# Study Questions: A Three-Helix Minibinder on a Long Helix of a Bacterial Chemotaxis Protein

One arginine of this target takes a salt bridge, a hydrogen bond and greasy packing from the starting binder, all at once. It sits on a long helix of a chemotaxis protein from Pseudomonas, possibly a single domain of the full protein. Nothing here was measured: every structure and every binding outcome is computed.

Target sequence: MDPTDLGPGTVTWLSGTGTVLLGAFLWLRKWLSRDAAERAMDSADIAVIRRLTELLDIERDARKEAEAKTDQLARERNDLVMTVGRLQGKVLALTSQLAVATETTGPKKR
Starting binder sequence: GLLAEVEAMVAAGGADNPALVQILIELRQVEAALDATEAEMDDKGRQIDAQIEIAKGLGDDKLLRRLRRLKRQHNDNRREFDALRAAV

Computed backbone of the complex, before any changes:
């Protein structure tokens, strides 16, 4: 089995909060769609509903983290684009200097 | 791509050029960063898909629409990332 140091979203979703949320959602949907009103008088049912609400809050926080990570990945990509562009420019400059030794580089390439 | 071009320049006698060698070093660092970022993008894509399945089960149309927008943003970012990787 994988080490316990899986990524936070993956661990939460696959082995922890995600699995509990799915199970809780399916139970809640069944309960609310047909028999929820008939079962709402049971104090244990009220406690289960409160617990499900808390778990949904946990899922929302995980989703907000996922949105923030997506923005982070876009910034990381943009940083790499800028770095590659800078390196391409350096290569072009070096290539142009070497080409001067054989022929005049044209001032225009277009 | 660019890494292969610079490697060829170094092999063709450019190893005496310290600026070219430094560019090669930086490109290899970029390649390592691309590998790490790709792994994170793959993991995030799977996480968004799982969240979409939950939203479908909840019947929450607003959440589902928001998650599908996030997935499109992720896919666009991945497409541009793949283009960058190919250029390197």
């Amino acid at each position: 089995m994988d080490p316990t140091d899986l990524g936070p979203g993956t661990v939460t979703w696959l082995s922890g909060t995600g699995t509990v949320l799915l199970g809780a959602f399916l139970w809640l949907r069944k309960w609310l769609s047909r028999d929820a009103a008939e079962r709402a008088m049971d104090s244990a049912d009220i406690a289960v509903i409160r617990r499900l609400t808390e778990l949904l809050d946990i899922e929302r926080d995980a989703r907000k983290e996922a949105e923030a990570k997506t923005d982070q990945l876009a910034r990381e990509r943009n940083d790499l684009v800028m770095t590659v562009g800078r390196l391409q420019g350096k290569v072009l400059a070096l290539t142009s200097q070497l080409a001067v030794a054989t022929e005049t580089t044209g001032p225009k390439k277009r | 791509g660019l890494l292969a071009e610079v490697e060829a320049m170094v092999a063709a006698g450019g190893a005496d050029n310290p600026a070219l060698v430094q560019i090669l070093i930086e490109l290899r660092q970029v390649e390592a960063a691309l590998d790490a970022t790709e792994a994170e993008m793959d993991d995030k894509g799977r996480q968004i898909d799982a969240q979409i399945e939950i939203a479908k089960g909840l019947g929450d149309d607003k959440l589902l629409r928001r998650l599908r927008r996030l997935k499109r943003q992720h896919n666009d970012n991945r497409r541009e990332f793949d283009a960058l990787r190919a250029a390197v």

That arginine is target Arg77. In the starting model, binder Glu80 forms the salt bridge, Asn77 the hydrogen bond, and Phe81 packs alongside. On one side of Arg77 along the target helix lies a greasy stretch, Leu80, Val81 and Val84, continuing to Leu87, Val91 and Leu94. On the other side the surface is more charged, with Glu67, Arg63 and Glu59. The binder's helices 2 and 3 do most of the work. Each mutant below is built on the reference, the design to beat at that point, which starts as the sequence above.

1. Kindly let me know what you would expect leucine in place of Ala33 together with asparagine in place of Leu84 to do to the strength of binding, if anything. Probably weaken it, and by a large predicted margin, so the reference stays. Leu84, on helix 3, packs on target Leu80, Val81 and Val84, while Ala33, on helix 2, only grazes Leu80. The mutant yields no pose reliable enough to read contacts from. Asparagine's polar side chain probably suits that greasy patch poorly, though the two substitutions are not separated.

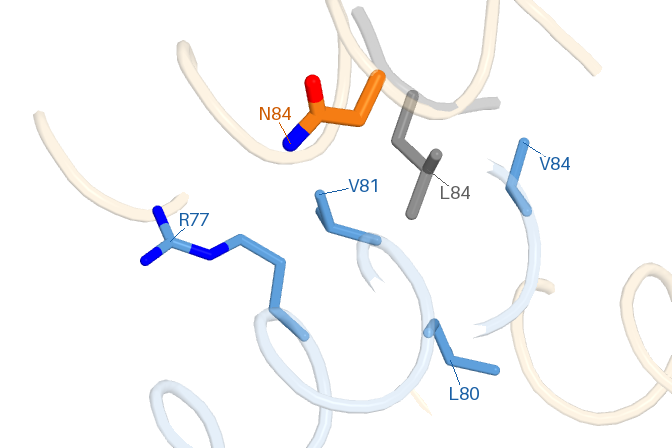
Asparagine (orange) in place of the binder's Leu84 (gray), laid onto the earlier pose, with target Arg77, Leu80, Val81 and Val84 in blue. Dashes in these pictures mark polar contacts in a single prediction; the description keeps to bonds found in a majority of the models.

2. Would it be possible for you to tell me how binding shifts, if at all, with the mutant carrying tyrosine in place of Leu27, phenylalanine in place of Leu58 and histidine in place of Asn77? It is predicted to shift downward, and the reference is kept. On helix 2, Tyr27 still packs on target Leu87, as leucine does, but Phe58 loses the packing Leu58 has on target Phe25. On helix 3, His77 keeps target Ala74 but gives up both the packing and the hydrogen bond to Arg77. Those losses may account for the drop, but no single substitution can be blamed.

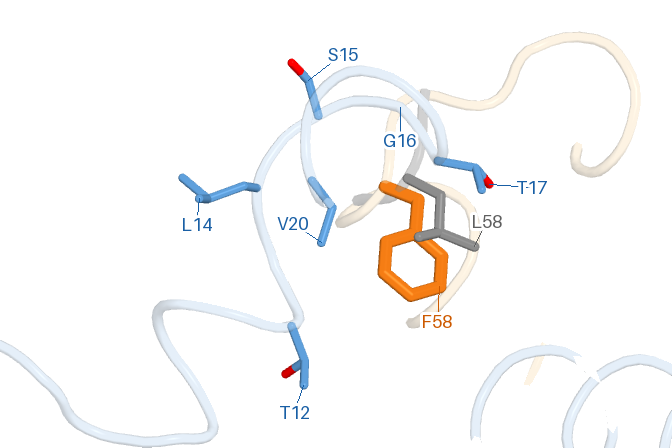
Phenylalanine in place of the binder's Leu58, with the old binder laid onto the new pose and target Thr12, Leu14, Ser15, Gly16, Thr17 and Val20 drawn.

3. Is the pairing of tyrosine in place of Leu27 with arginine in place of Leu70 harmful or helpful? Harmful, apparently: the predicted loss is large, and the reference stands. Tyr27 again keeps its packing on target Leu87. On helix 3, Leu70 packs on target Glu67 and Thr70, whereas Arg70 merely brushes Ala66 and forms no salt bridge with Glu67. The whole pose shifts, and Gln51 loses its packing on target Arg63. Lys44 stops packing on Ala66 and Lys69, though its side chain gains a hydrogen bond to the backbone of Ala66. Plausibly, a long charged side chain fits badly where leucine packs.

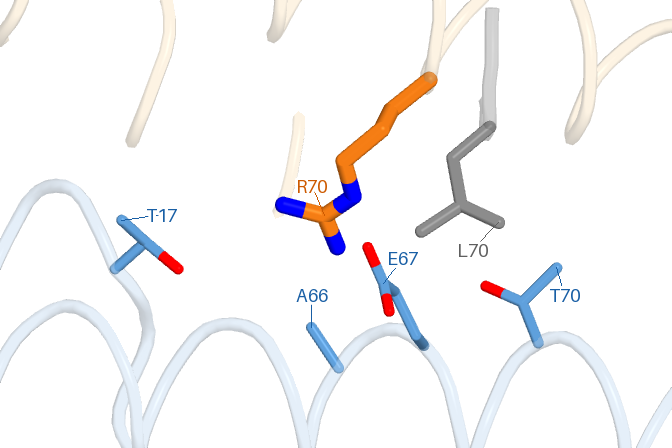
Arginine in place of the binder's Leu70, with target Thr17, Ala66, Glu67 and Thr70 drawn.

4. For binding to the target, is the mutant with glutamate in place of Gln51, arginine in place of Leu67 and leucine in place of Glu80 an upgrade or a downgrade? Neither; it is predicted to be a sideways move, so the reference does not change. Gln51, on helix 2, packs on target Arg63, but Glu51 settles on nothing. Arg67, on helix 3, makes only slight contact with Arg63, a residue of the same charge. Leu80 still packs on target Arg77 but cannot form Glu80's salt bridge. The pose shifts too, costing Leu63 its packing on Arg63 and Arg66 its salt bridge with Glu67. These contacts suggest a loss, and do not explain the level result.

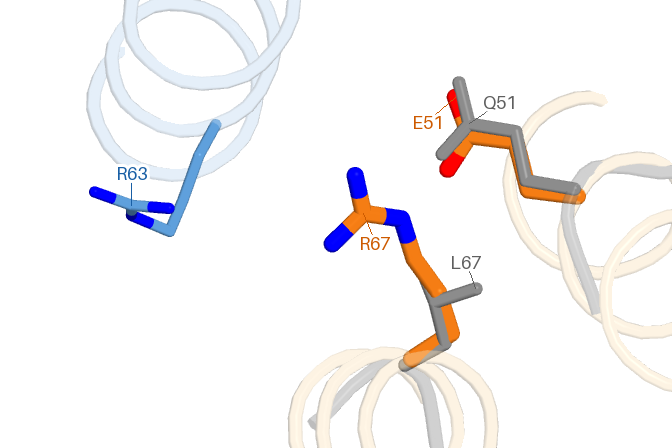
Glutamate in place of Gln51 and arginine in place of Leu67 on the binder, with the old binder laid onto the new pose and target Arg63 drawn.

5. Does the mutant with valine in place of Leu20 and tyrosine in place of Leu84 hold on to the target more tightly? Seemingly not; its predicted grip loosens greatly, and the reference remains. Leu20, on helix 2, packs on target Leu94, and Leu84 covers Leu80, Val81 and Val84. No trustworthy pose emerges for the mutant, so its new contacts cannot be read. Tyrosine may be too bulky for leucine's place, but valine changes at the same time, and the cause stays open.

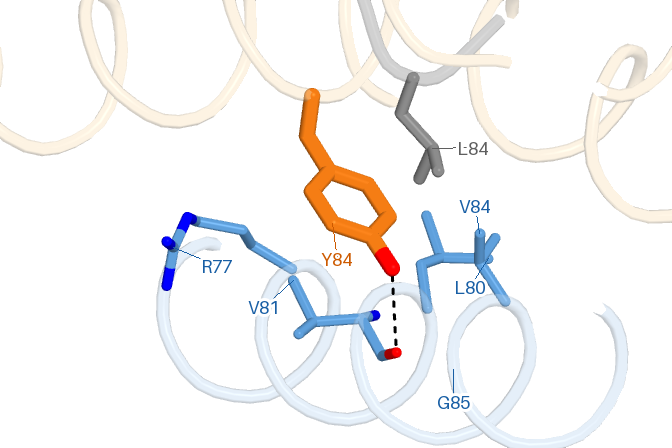
Tyrosine in place of the binder's Leu84, with target Arg77, Leu80, Val81, Val84 and Gly85 drawn.

6. Does combining leucine in place of Met41, valine in place of Ile48 and alanine in place of Leu84 improve binding to the target? No, it is predicted to make binding much worse, and the reference holds. On helix 2, Leu41 packs on target Leu73 just as methionine does, and Val48 trades one faint touch, on Thr70, for another, on Ala66. The bigger change is on helix 3, where Ala84 barely reaches Val81 and leaves Leu80 and Val84. Gln51 and Asn77 also lose packing, on Arg63 and Arg77 respectively. Alanine is probably too small to cover the greasy patch, although the trio is not tested apart.

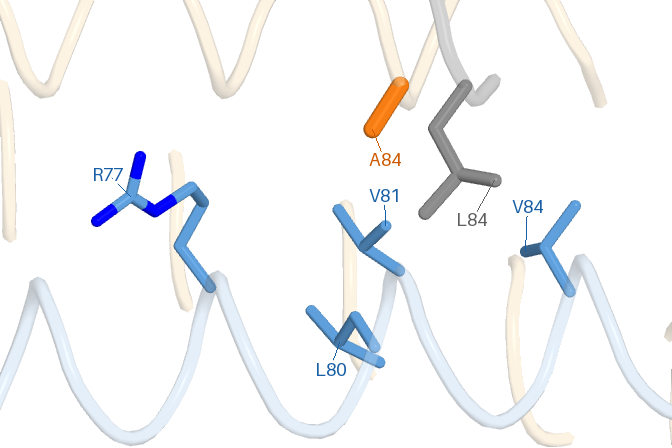
Alanine in place of the binder's Leu84, with target Arg77, Leu80, Val81 and Val84 drawn.

7. What would you expect glutamine in place of Ala50 and aspartate in place of Leu63 to do to the strength of binding, if anything? Probably nothing, by prediction, and the reference is unchanged. Ala50, on helix 2, has no steady contact, whereas Gln50 packs on target Leu14 and its side chain hydrogen-bonds to the backbone of Ser15. Asp63, on helix 3, still packs on target Arg63 and adds a salt bridge, as opposite charges allow. Why these additions bring no predicted gain is not clear from the contacts.

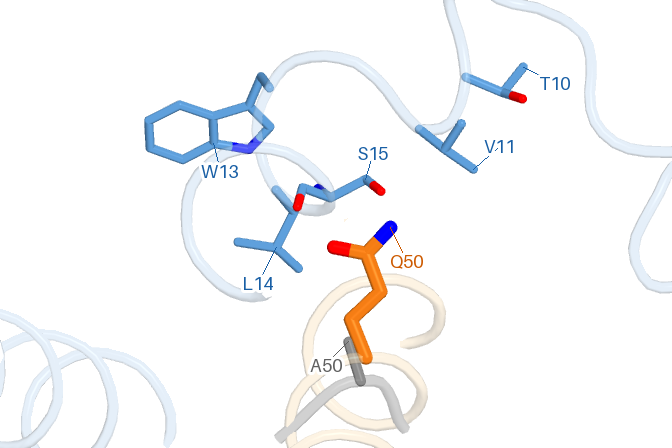
Glutamine in place of the binder's Ala50, with target Thr10, Val11, Trp13, Leu14 and Ser15 drawn.

8. How does binding shift, if at all, with the mutant carrying glutamine in place of Leu20 and phenylalanine in place of Leu63? The prediction is a downward shift, and the reference stays put. Leu20 packs on target Leu94; Gln20 only skims Leu94 and Leu98. Phe63 packs on Arg63 and also on Glu59, but Gln51 loses its own packing on Arg63. A polar side chain beside Leu94 probably costs something, yet phenylalanine could share the blame.

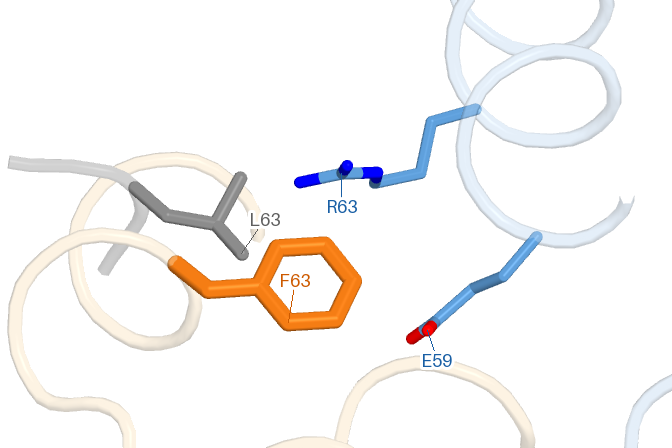
Phenylalanine in place of the binder's Leu63, with target Glu59 and Arg63 drawn.

9. Is asparagine in place of Leu20, alongside phenylalanine in place of Leu63, harmful or helpful? Harmful, apparently, with a large predicted loss that leaves the reference in place. Before the change, Leu20 packs on target Leu94 and Leu63 on target Arg63. Afterward, no dependable pose is available to show what replaces them. Asparagine is polar where the target is greasy, a likely but unproven reason.

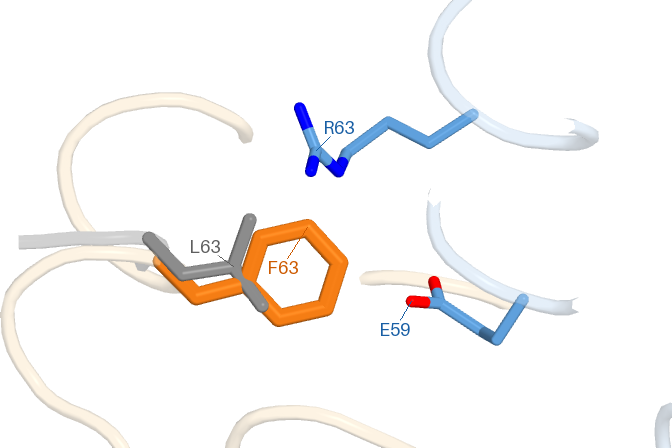
Phenylalanine in place of the binder's Leu63, laid onto the earlier pose, with target Glu59 and Arg63 drawn.

10. For binding to the target, is the mutant with leucine in place of Gln51 and alanine in place of Leu63 an upgrade or a downgrade? An upgrade, by prediction, and both substitutions carry forward into a new reference. Leu51 leaves target Arg63 and packs on Ala62, while Ala63 gives up Arg63 for a faint touch on Glu59. Arg66, on helix 3, now packs on Arg63 despite their like charges, and loses its salt bridge with Glu67. Asn77 no longer packs on Arg77, and the loop residue Asp60 comes near Glu59, another like-charge pair. Greasy Leu51 against Ala62 is a plausible source of the predicted gain, but the pair is not split.

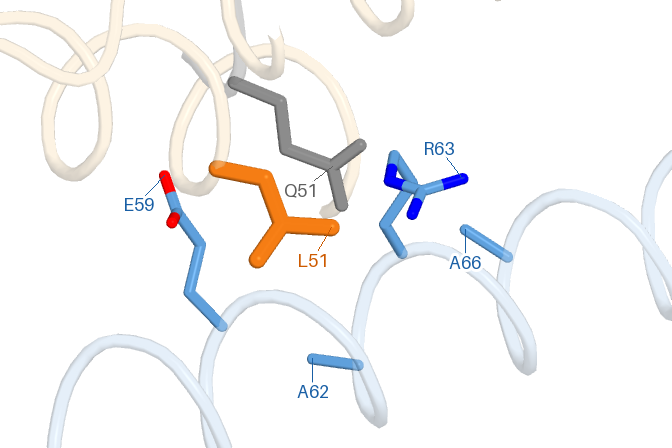
Leucine in place of the binder's Gln51, with target Glu59, Ala62, Arg63 and Ala66 drawn.

11. Does the mutant with valine in place of Ile23, histidine in place of Lys44 and lysine in place of Arg66 hold on to the target more tightly? Seemingly yes, the prediction says, and all three substitutions join the reference. On helix 2, Val23 keeps target Lys90 but drops Leu87 and Val91. His44 keeps Ala66 and Lys69 and adds packing on Thr70 and Leu73; its side chain also hydrogen-bonds to Thr70 and to the backbone of Ala66 and Thr70. Lys66 packs on Arg63 as arginine does, with the same like charge. Elsewhere, Glu26 gains a salt bridge with Lys90, while Ala33 and Glu40 lose packing on Leu80 and Lys69. Histidine, able to both pack and hydrogen-bond, may contribute, but its share is unknown.

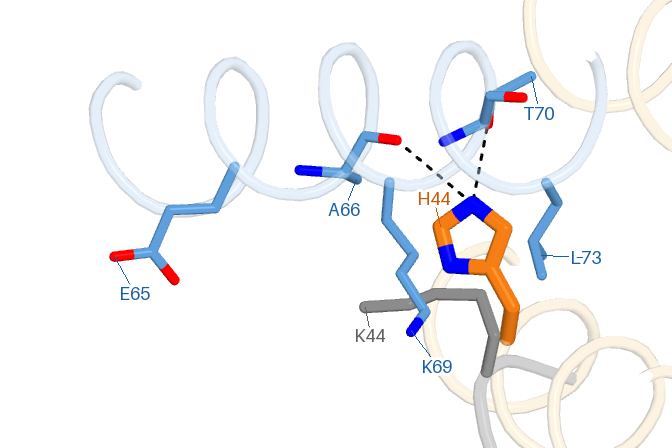
Histidine in place of the binder's Lys44, with target Glu65, Ala66, Lys69, Thr70 and Leu73 drawn.

12. Does putting leucine in place of Val30, leucine in place of Ile54 and aspartate in place of Glu80 improve binding to the target? No, it is predicted to be roughly neutral, so the reference stays. On helix 2, Leu30 packs on target Thr83 and Val84, where valine made only light contacts, and Leu54 firms up a faint touch on Glu59. Against that, Asp80 packs on Arg77 without the salt bridge, Leu34 loses Leu80, and Thr37 exchanges its hydrogen bond to Glu76 for packing on Leu80. Gains and losses may simply offset each other.

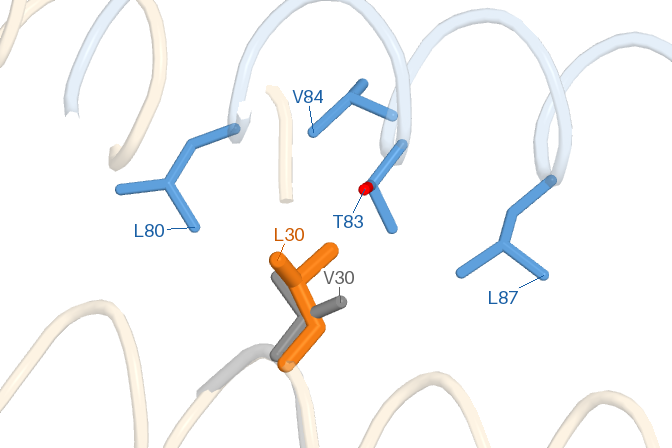
Leucine in place of the binder's Val30, with the old binder laid onto the new pose and target Leu80, Thr83, Val84 and Leu87 drawn.

13. What would you expect threonine in place of His44 and arginine in place of Lys66 to do to the strength of binding, if anything? Probably nothing, according to the model, and the reference is kept. Thr44 retains only the packing on target Leu73, losing histidine's hydrogen bonds and its contacts with Ala66, Lys69 and Thr70. Arg66 packs on Arg63 just as lysine does, and Val23 picks up Leu87. The contacts do not explain why so much can vanish at position 44 without a predicted penalty.

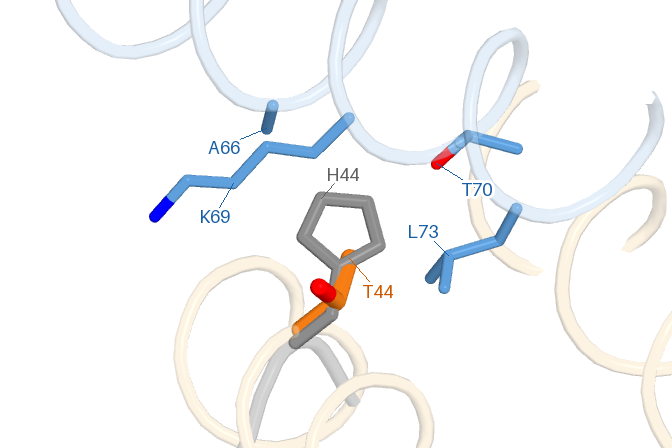
Threonine in place of the binder's His44, with the old binder laid onto the new pose and target Ala66, Lys69, Thr70 and Leu73 drawn.

14. How does binding shift, if at all, with the mutant carrying glycine in place of Val6 and aspartate in place of Glu80? It doesn't shift, by prediction, and the reference remains. Val6, on helix 1, packs on target Val91, and Gly6, with no side chain to offer, touches nothing steadily. Nearby, Met9 gains packing on Leu94 and Thr95, which may compensate. Asp80 this time keeps both the packing and the salt bridge with Arg77, as its opposite charge permits.

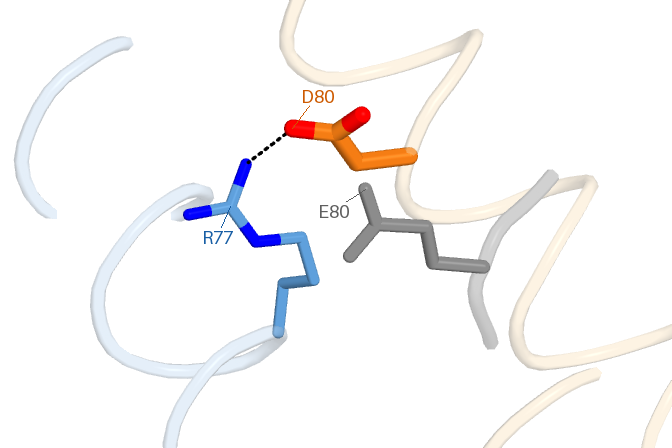
Aspartate in place of the binder's Glu80, with target Arg77 drawn.

15. Is the combination of glutamine in place of Ala50 and histidine in place of Asp60 harmful or helpful? Neither, apparently; the predicted change is negligible, and the reference does not move. Gln50 now makes only a slight contact with target Leu22. In the loop, His60 still packs on Leu56 but leaves Glu59, ending Asp60's like-charge approach. Val23 also gains packing on Leu87. Relief from the like charge may be balanced by the lost packing.

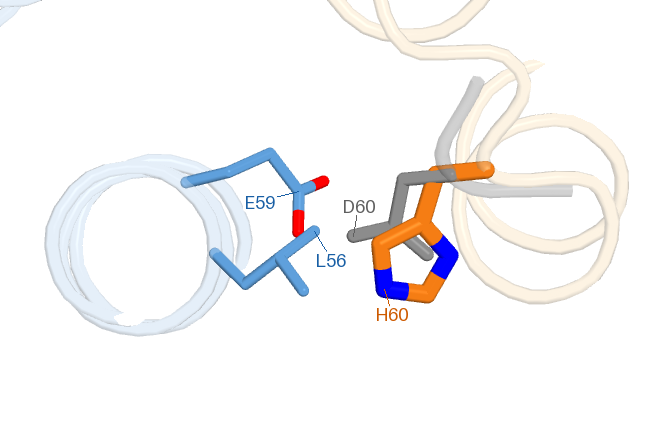
Histidine in place of the binder's Asp60, with the old binder laid onto the new pose and target Leu56 and Glu59 drawn.

16. Is the mutant with methionine in place of Leu2, histidine in place of Asn17 and serine in place of Ala33 an upgrade or a downgrade? Neither; the prediction is a sideways move, and the reference stands. On helix 1, Met2 keeps target Gln88 and Val91 and adds Leu87. His17, in a loop, packs on Leu98 where asparagine grazes Leu94, and Ser33 touches Leu80 as lightly as alanine does. Such modest changes fit a level result.

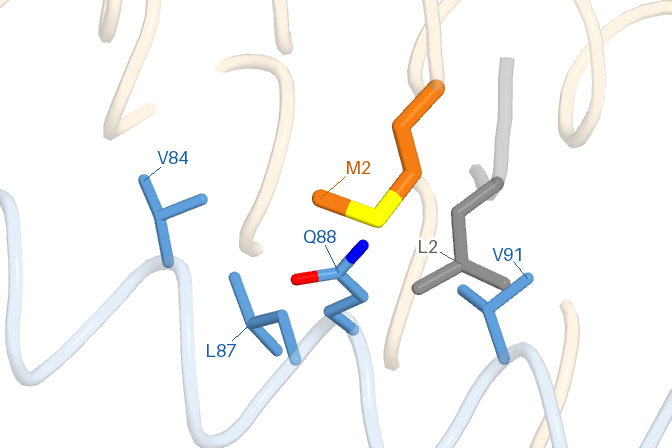
Methionine in place of the binder's Leu2, with target Val84, Leu87, Gln88 and Val91 drawn.

The best design is therefore the reference from question 11. It carries valine at 23, histidine at 44, leucine at 51, alanine at 63 and lysine at 66, and is predicted to bind far better than the starting design.

Final binder sequence: GLLAEVEAMVAAGGADNPALVQVLIELRQVEAALDATEAEMDDHGRQIDALIEIAKGLGDDKALRKLRRLKRQHNDNRREFDALRAAV

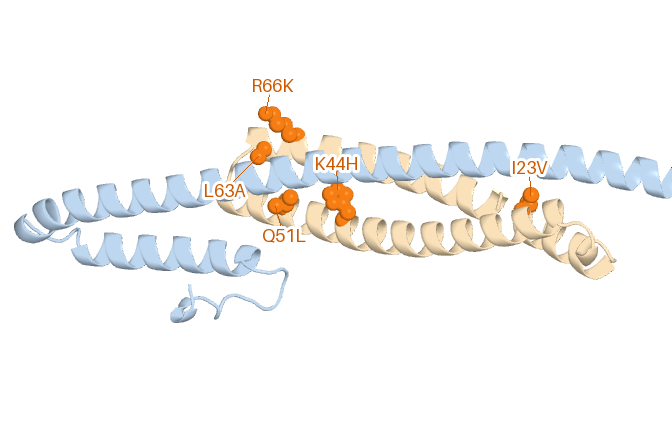
The whole final complex, with the target pale blue, the binder pale orange, and the side chains that differ from the start as orange spheres.

What does this target want from a binder? Above all, the predictions favor leucine at position 84, over target Leu80, Val81 and Val84. Asparagine, tyrosine and alanine there all appear in mutants with large predicted losses, though always with companions. Leucine at 20, against Leu94, looks similarly valuable: valine, glutamine and asparagine all come with predicted losses, again never alone. Leucine at 70 is also favored over arginine, on the evidence of one paired test.

Around Arg77, an acidic side chain at 80 makes chemical sense, but aspartate and even leucine are tolerated in combination, by prediction. Asn77 is worth keeping, since its one replacement, histidine, loses contact with Arg77 in a mutant predicted to bind less well.

Near Ala62 and Arg63, the predictions favor leucine at 51 with a small alanine at 63. Phenylalanine at 63 appears only in mutants with predicted losses, each with Leu20 also changed, while aspartate there is predicted neutral despite its salt bridge. Histidine at 44 and lysine at 66 arrive with a predicted gain, yet swapping them together for threonine and arginine brings no predicted cost, so neither looks essential. Positions 2, 6, 50 and 60 also appear forgiving.

The things to avoid, then, are polar or poorly sized side chains over the greasy stretch, and the assumption that an added contact always brings a predicted gain.